# Shaping a nanobody against a DUF6898 protein

The surface covered by this nanobody was a patch of β-strands and neighbouring loops, including part of the N-terminal stretch, on a DUF6898 domain-containing protein from Stappiaceae. All structures and binding changes described here were predicted by computation, not observed in experiments.

Target sequence: MNRGPRAGEIYIEFRPMGKQVQVTAIDAATGVEVSMFGPSSALQSDLQKLAVRKLKRRVEQVRAAELANKDQDPTLY

Starting nanobody: QVQLQESGGGLVQPGGSLRLSCAASGSTSNIRATGWYRQPPGKQREWVATIFASGNINYADSVKGRFAISRDNAKNTVYLQMNDLKPEDTAVYYCNAPSKYRASWGQGTQVTVSS

Modelled complex:
């Protein structure tokens, strides 16, 4: 079943870079973005799974940090 | 904070064409991708096309060869050129432009393809 990203889903970009490919994943709901490199010989589906896992961890980290950060810079207005 | 405004929808006959616009304003320098989506009557919203800041483009299989996404950076506007329109293309079309730790959606523009 071929499906692109849905509302609240993840944009995936593959950028070939010689023997490597840069995989960028962007969460459509939050704008959080991660990148990784993999060998150009790897299956794109495997690279996509890794990038999605990395993105989900980063989204959780960003959400946790934003909830914790309201007092972090009181002097910087 | 990014605000998005869709425009260009309307009533068109089968086989016709429309060009949709997604105009962005506000803090637009961090937009990494812009996606077009559509919600047909009584159905779930589905993805149509994406253009990345790099210029790379992805299309859903159902629109490939008929729709073309493009960007005019001077106007902060992403376009969706829709050709050879069919009744199944009838939907509210939305754009989405996630930017650093925020996502923005427009309010939608109606496209109706009917005789």
């Amino acid at each position: 079943m071929n499906r692109g990203p849905r509302a609240g889903e993840i944009y995936i970009e593959f950028r070939p870079m010689g023997k490597q490919v840069q995989v960028t994943a962007i969460d459509a709901a939050t704008g959080v973005e991660v990148s990784m490199f993999g060998p150009s010989s790897a299956l794109q589906s495997d690279l996509q799974k890794l990038a999605v896992r990395k993105l989900k961890r980063r989204v959780e980290q960003v959400r946790a940090a934003e909830l914790a950060n309201k007092d972090q810079d009181p002097t910087l207005y | 904070q990014v605000q998005l405004q869709e425009s260009g929808g309307g009533l068109v006959q089968p086989g016709g064409s429309l060009r949709l616009s997604c105009a962005a304003s506000g803090s637009t320098s961090n937009i990494r991708a812009t996606g077009w989506y559509r919600q047909p009557p009584g159905k779930q919203r589905e993805w149509v096309a994406t253009i990345f800041a790099s210029g790379n483009i992805n299309y859903a299989d159902s629109v490939k060869g008929r729709f073309a996404i493009s960007r005019d950076n001077a106007k902060n506007t992403v376009y969706l050129q829709m050709n050879d329109l069919k009744p199944e293309d009838t939907a509210v079309y939305y754009c989405n432009a996630p930017s650093k730790y925020r996502a923005s959606w427009g309010q939608g523009t109606q496209v109706t393809v009917s005789s």

Residues are numbered sequentially along each chain, not by an antibody scheme. In the starting model, the target's Tyr11 was surrounded by the binder's Ala33, Tyr37, Thr50, Phe52, Asn96 and Pro98. The binder's Ser54 and Asn56 hydrogen-bonded to target Glu13, its Arg32 formed a salt bridge with target Glu33, and its CDR3 backbone paired with that of target Ala29 and Thr30. Each variant was built from, and compared with, the current lead, meaning the best binder up to that point.

## The CDRs around target Tyr11

With Ala33Leu in CDR1, predicted binding weakened. Alanine had packed against target Tyr11, and leucine reached target Ile26 as well. However, the binder shifted, and its framework lost contacts: Tyr37 with target Arg6 and Ala7, and Arg45 with Ala7. Leucine may have been too long to fit without moving the rest of the interface.

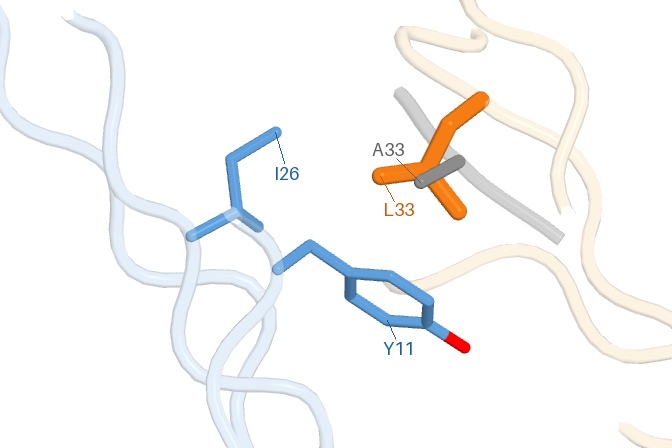
Ala33Leu beside target Tyr11 and Ile26, with the old side chain in gray, the new one in orange and target residues in blue. Here and below, any dashes link polar atoms that lie close in one sampled model; the text follows the consensus of the predictions, so the two can differ.

As far as modelled binding went, Gly35Gln in CDR1 with Ala103Trp in CDR3 was highly detrimental. Gly35 had only grazed target Tyr11, while Ala103 had lain against target Ala29 and shared a backbone hydrogen bond with it. The variant could not be placed reliably on the target. Both mutations added bulk, so either might have caused crowding.

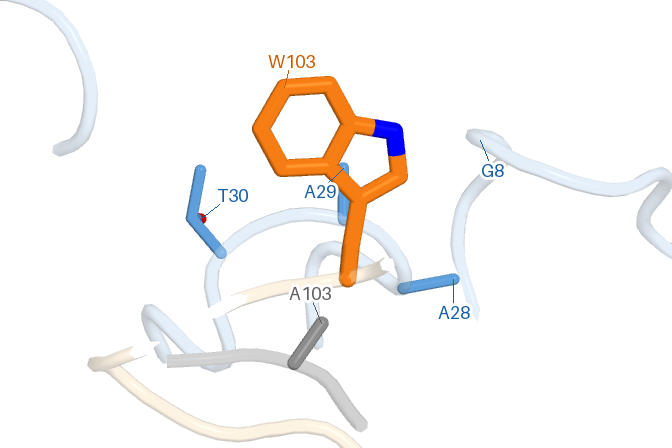
Ala103Trp, laid onto the earlier design's pose, with target Gly8, Ala28, Ala29 and Thr30.

Phe52Arg in CDR2 appeared very damaging to predicted binding. The phenyl ring had rested across target Tyr11, Ile12 and Glu13, and with arginine no dependable pose emerged. A flexible, charged chain was probably a poor substitute for a flat ring on this strand.

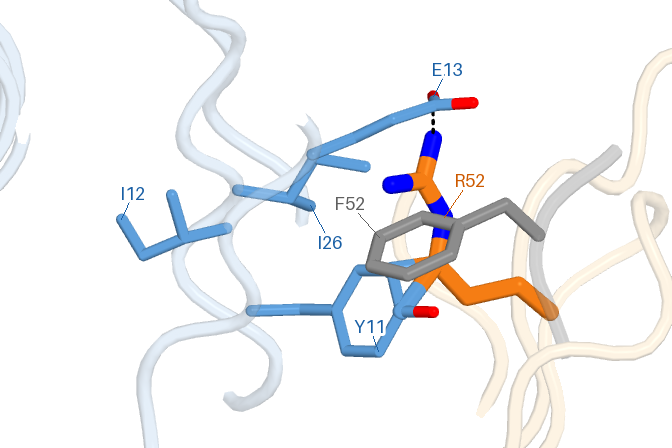
Phe52Arg with target Tyr11, Ile12, Glu13 and Ile26.

The variant Pro98Ala, in CDR3, had higher predicted affinity than the starting design and became the current lead. Proline had touched target Tyr11, Ile26 and Ala28, whereas alanine kept only Tyr11. Meanwhile the binder's Tyr37 and Arg45 traded their contacts around target Arg6 and Ala7 for target Glu9, with Tyr37 packing against it and Arg45 forming a salt bridge. Removing the rigid proline may have let the binder settle differently, which would put the benefit away from the mutation itself.

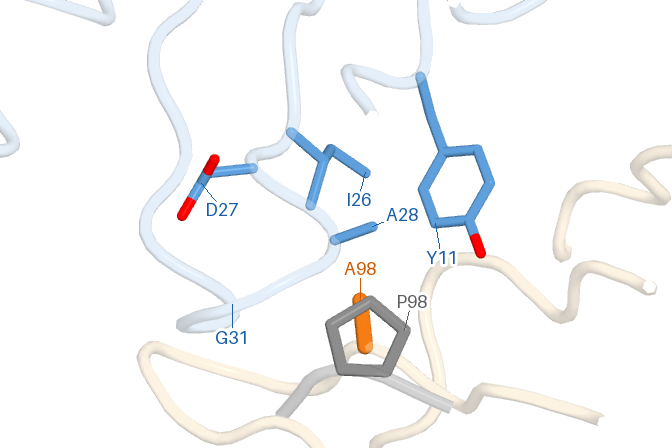
Pro98Ala with target Tyr11, Ile26, Asp27, Ala28 and Gly31.

## The target strands bearing Glu13 and Glu33

With Phe52Ile, computed binding weakened sharply. Phenylalanine had covered target Tyr11 through Glu13, but the isoleucine variant gave no convincing complex. Since isoleucine is also hydrophobic, the ring's shape probably mattered as well as its nonpolar character.

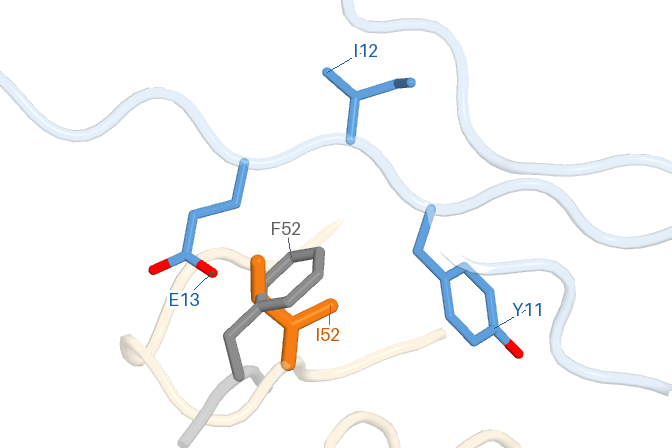
Phe52Ile with target Tyr11, Ile12 and Glu13.

For predicted binding to the target, Ser54Tyr in CDR2 was strongly detrimental. Serine's hydrogen bond to target Glu13 gave way to packing against target Arg15, and binder Asn56 gained a hydrogen bond to the backbone of target Phe14. Tyrosine also has a hydroxyl, but presumably held it too far out to serve the Glu13 carboxylate.

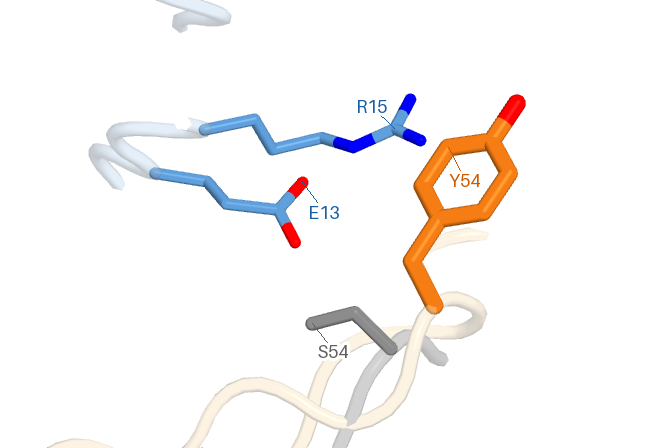
Ser54Tyr with target Glu13 and Arg15.

Arg32Tyr in CDR1 together with Thr50Phe in CDR2 appeared severely harmful to modelled binding. Arg32 had supplied the salt bridge to target Glu33, and Thr50 had sat against target Tyr11. The variant's placement was too uncertain to read, so the lost charge, the added bulk or both could have been responsible.

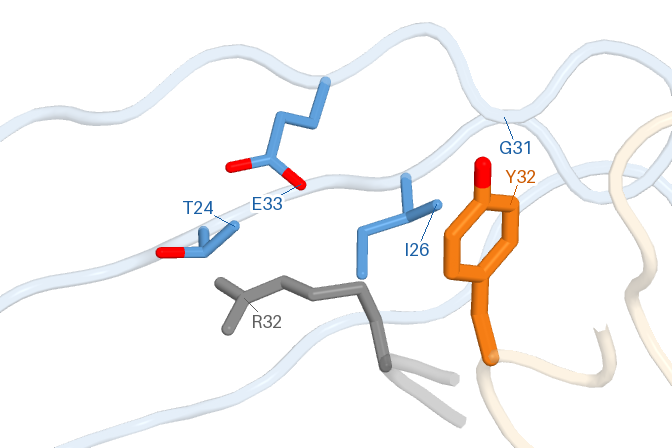
Arg32Tyr with target Thr24, Ile26, Gly31 and Glu33.

The variant carrying Ser54Leu and Asn56Ser had lower predicted affinity than the current lead. Ser56 preserved asparagine's hydrogen bond and packing with target Glu13, while Leu54 lost its bond to Glu13 and leaned on target Arg15. That made position 54 the likelier cause, although the two mutations were not separated.

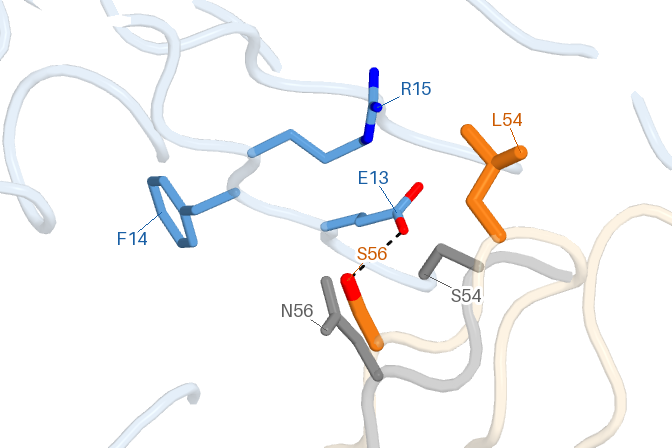
Ser54Leu and Asn56Ser with target Glu13, Phe14 and Arg15.

## CDR3 beside target Gly31

With Tyr101Gly, predicted binding improved, and the mutation joined Pro98Ala in the current lead. In the preceding lead, Tyr101 had made a backbone-to-backbone hydrogen bond with target Gly31 and packed against target Val32. Glycine kept the bond and gave up the packing. The contacts alone did not explain the gain, though a more flexible backbone may have paired with less strain.

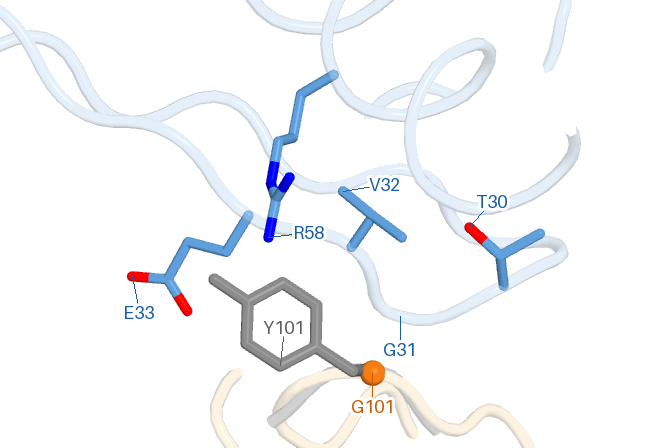
Tyr101Gly with target Thr30, Gly31, Val32, Glu33 and Arg58.

## The Tyr11 strand and the Thr30 loop of the target

As far as computed binding went, Gly35Asp was highly detrimental. In the current lead, glycine's backbone hydrogen-bonded to target Tyr11, and with aspartate no trustworthy pose was found. There was probably little room for a side chain, and burying a charge would have added to the cost.

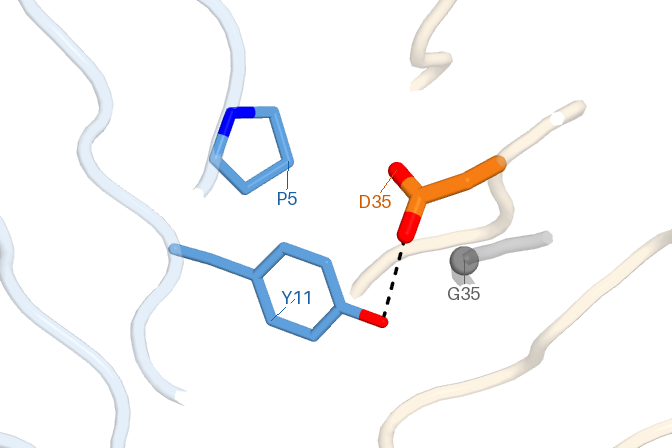
Gly35Asp with target Pro5 and Tyr11.

Phe52Val appeared to undermine predicted binding badly. The variant had no well-defined position on the target. Small, branched valine was probably unable to span target Tyr11, Ile12 and Glu13 as the ring had.

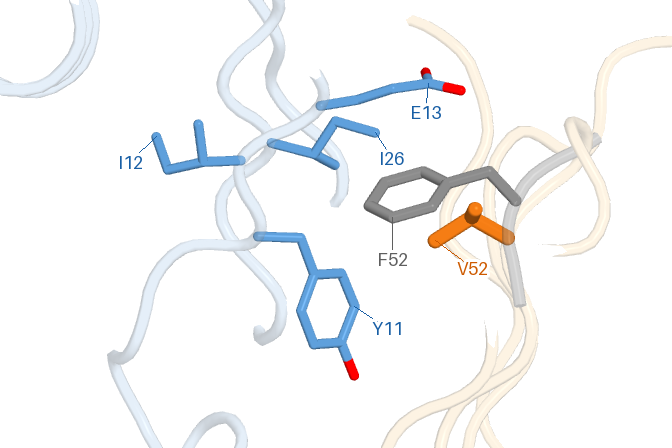
Phe52Val with target Tyr11, Ile12, Glu13 and Ile26.

In the Ser54His variant, expected affinity decreased relative to the current lead. Histidine both hydrogen-bonded to target Arg15 and packed against it, but serine's bond to target Glu13 was gone. Like tyrosine and leucine, it exchanged Glu13 for Arg15, suggesting that Glu13 was the more valuable partner.

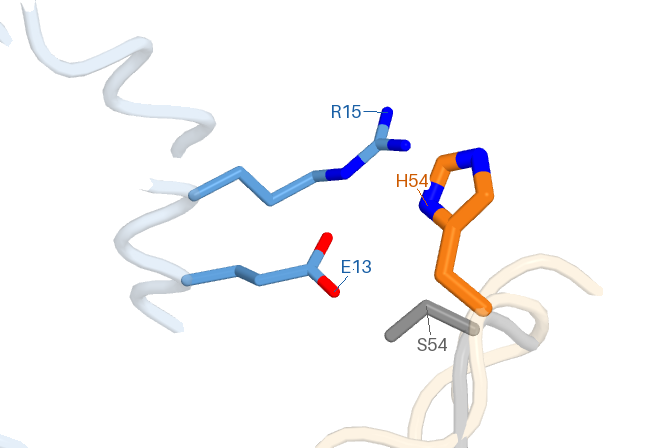
Ser54His with target Glu13 and Arg15.

With Asn56Leu and Ala103Trp, modelled binding weakened greatly. Asn56 had hydrogen-bonded and packed with target Glu13, and Ala103 had nestled against target Ala29 and Thr30. No reliable complex was obtained. Leucine's side chain cannot hydrogen-bond, and Trp103 had now featured in two poor variants, but neither mutation was tested alone.

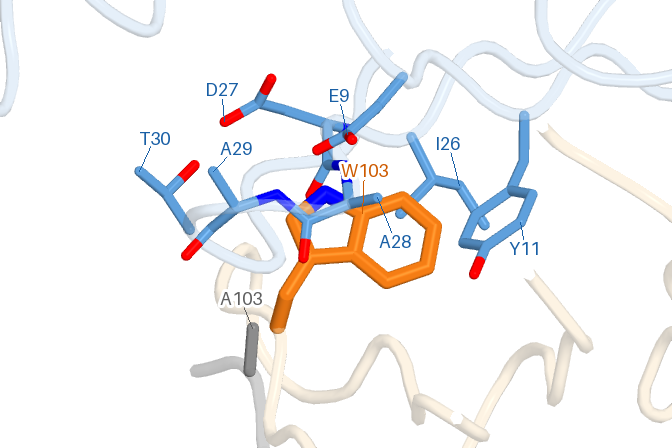
Ala103Trp, laid onto the earlier design's pose, with target Glu9, Tyr11 and Ile26 through Thr30.

In terms of predicted binding, Phe52Leu with Arg102Tyr in CDR3 was very unfavorable. Phe52 had lain along target Tyr11 to Glu13, Arg102 had paired backbone to backbone with target Thr30, and the variant's pose was unresolved. Tyrosine could in principle keep a backbone bond, so the earlier results at position 52 made the missing phenyl ring the stronger suspect.

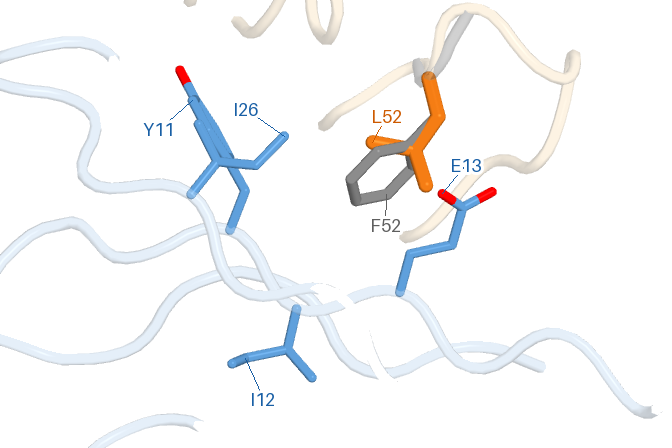
Phe52Leu, laid onto the earlier design's pose, with target Tyr11, Ile12, Glu13 and Ile26.

Gly35Thr with Ile57Arg in CDR2 appeared strongly detrimental to computed binding. Threonine hydrogen-bonded to target Tyr11, as glycine's backbone had, and also packed against it. Position 57 made no consistent target contact before or after. Binder Arg32 gained packing with target Glu33, but binder Thr50 and Asn96 lost theirs with Tyr11, and the salt bridge from Arg45 to target Glu9 broke. Threonine may have displaced its neighbours, although an indirect effect of Arg57 could not be excluded.

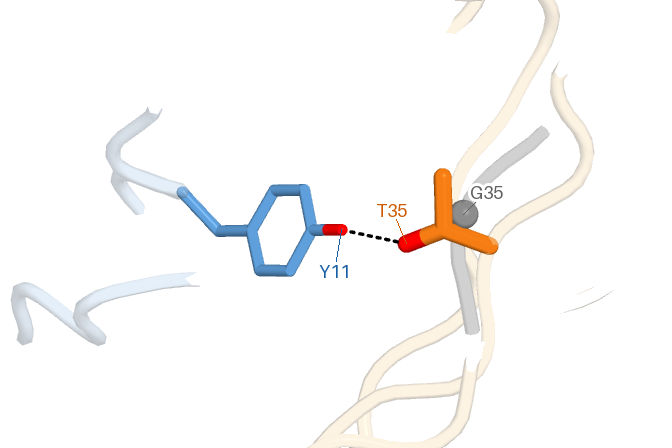
Gly35Thr with target Tyr11.

## Around target Ile12

The variant Asn58His, in CDR2, had lower predicted affinity than the current lead. Asparagine had hydrogen-bonded to the backbone of target Ile12, whereas histidine only brushed target Asn2 and Ile12. Its rigid ring may have fitted this spot less well than an amide.

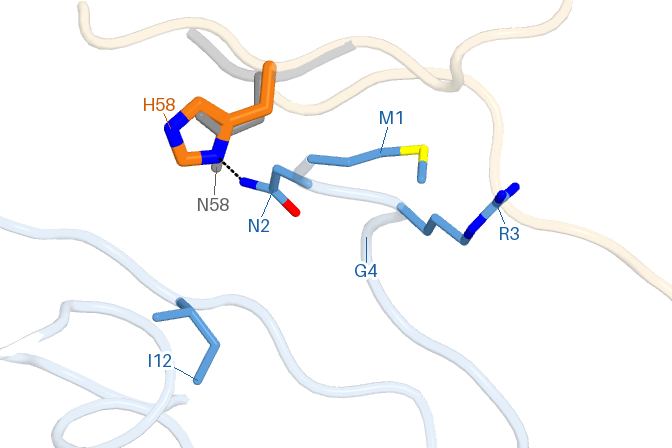
Asn58His with target Met1 through Gly4 and Ile12.

With Asn58Arg, modelled binding weakened. Arginine retained the hydrogen bond to the backbone of target Ile12, so that contact did not account for the decline. Its size or charge may have been unwelcome.

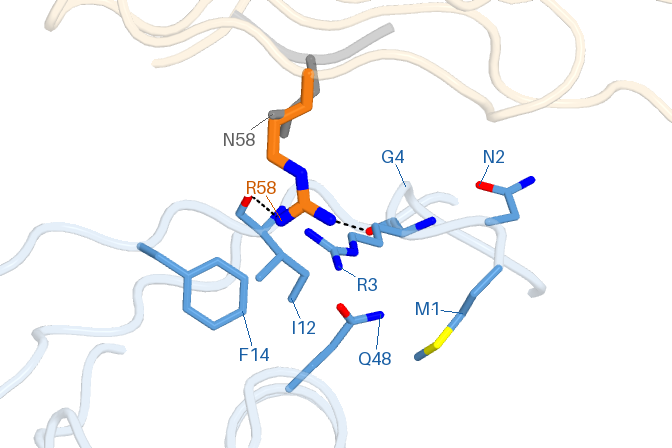
Asn58Arg with target Met1 through Gly4, Ile12, Phe14 and Gln48.

As far as predicted binding went, Phe52Ile, now on the lead carrying Gly101, was again highly detrimental. Without the ring on target Tyr11, Ile12 and Glu13, the binder found no credible pose. The change in CDR3 had evidently not relaxed this preference.

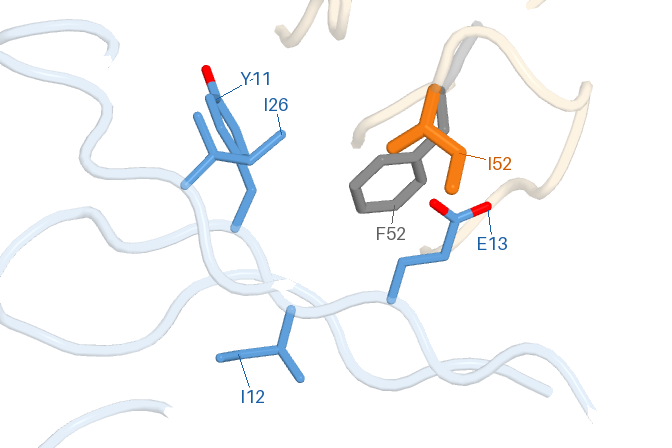
Phe52Ile, laid onto the earlier design's pose, with target Tyr11, Ile12, Glu13 and Ile26.

Ala33Val with Asn58Gln appeared beneficial to predicted binding, and both were kept. Valine held alanine's contact with target Tyr11 and added target Ile26, while glutamine preserved the hydrogen bond to the backbone of target Ile12. Binder Ala98 no longer packed against Tyr11, nor Ala103 against target Ala29. Valine reached Ile26 without the shift seen with leucine in the starting design, perhaps because it is shorter, but the gain could not be assigned to either mutation alone.

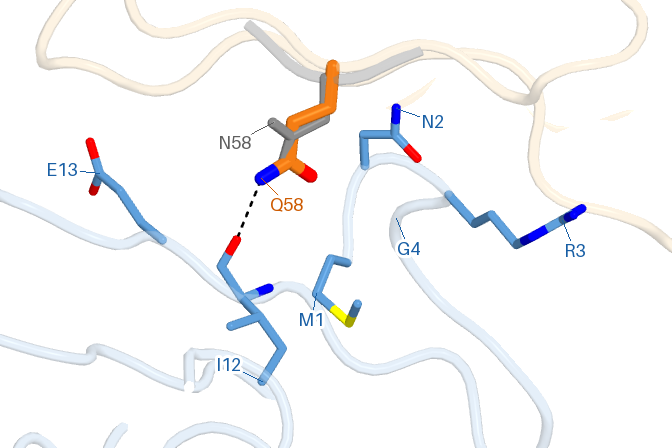
Asn58Gln with target Met1 through Gly4, Ile12 and Glu13.

## The whole interface

The best design combined Ala33Val, Asn58Gln, Pro98Ala and Tyr101Gly. It was predicted to bind far better than the starting nanobody, with a confidently modelled interface.

Final nanobody: QVQLQESGGGLVQPGGSLRLSCAASGSTSNIRVTGWYRQPPGKQREWVATIFASGNIQYADSVKGRFAISRDNAKNTVYLQMNDLKPEDTAVYYCNAASKGRASWGQGTQVTVSS

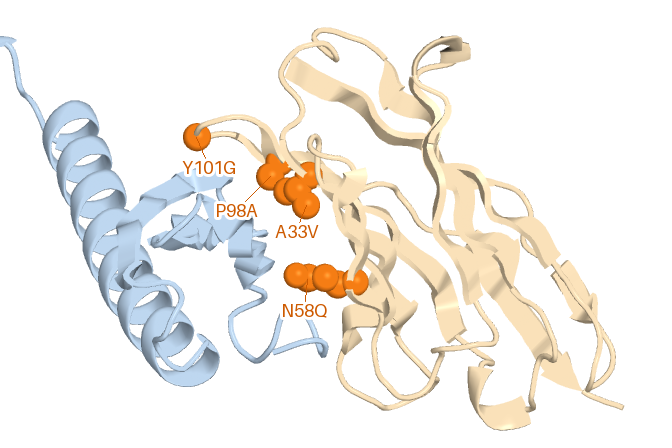
The final complex, with the target in pale blue, the binder in pale orange and the side chains that differ from the start as orange spheres.

The predictions favored a binder that enclosed target Tyr11 without crowding it: phenylalanine at 52, glycine at 35 and a compact hydrophobic residue at 33, supported by Tyr37, Thr50 and Asn96. Along the same target strand, they favored serine at 54 and a small hydrogen-bonding residue at 56 for Glu13, and a neutral amide at 58 for the Ile12 backbone. The best design also paired its Arg32 and Arg45 with target Glu33 and Glu9, respectively. CDR3 held target Thr30 and Gly31 largely through its backbone, and did better with small residues at 98 and 101.

The predictions argued against aliphatic or charged replacements for the binder's Phe52, larger residues at 54, leucine at 33, histidine or arginine at 58, and side chains at 35. Tryptophan at 103 and aromatic residues at 32 and 50 also looked risky, though they were seen only in paired mutations.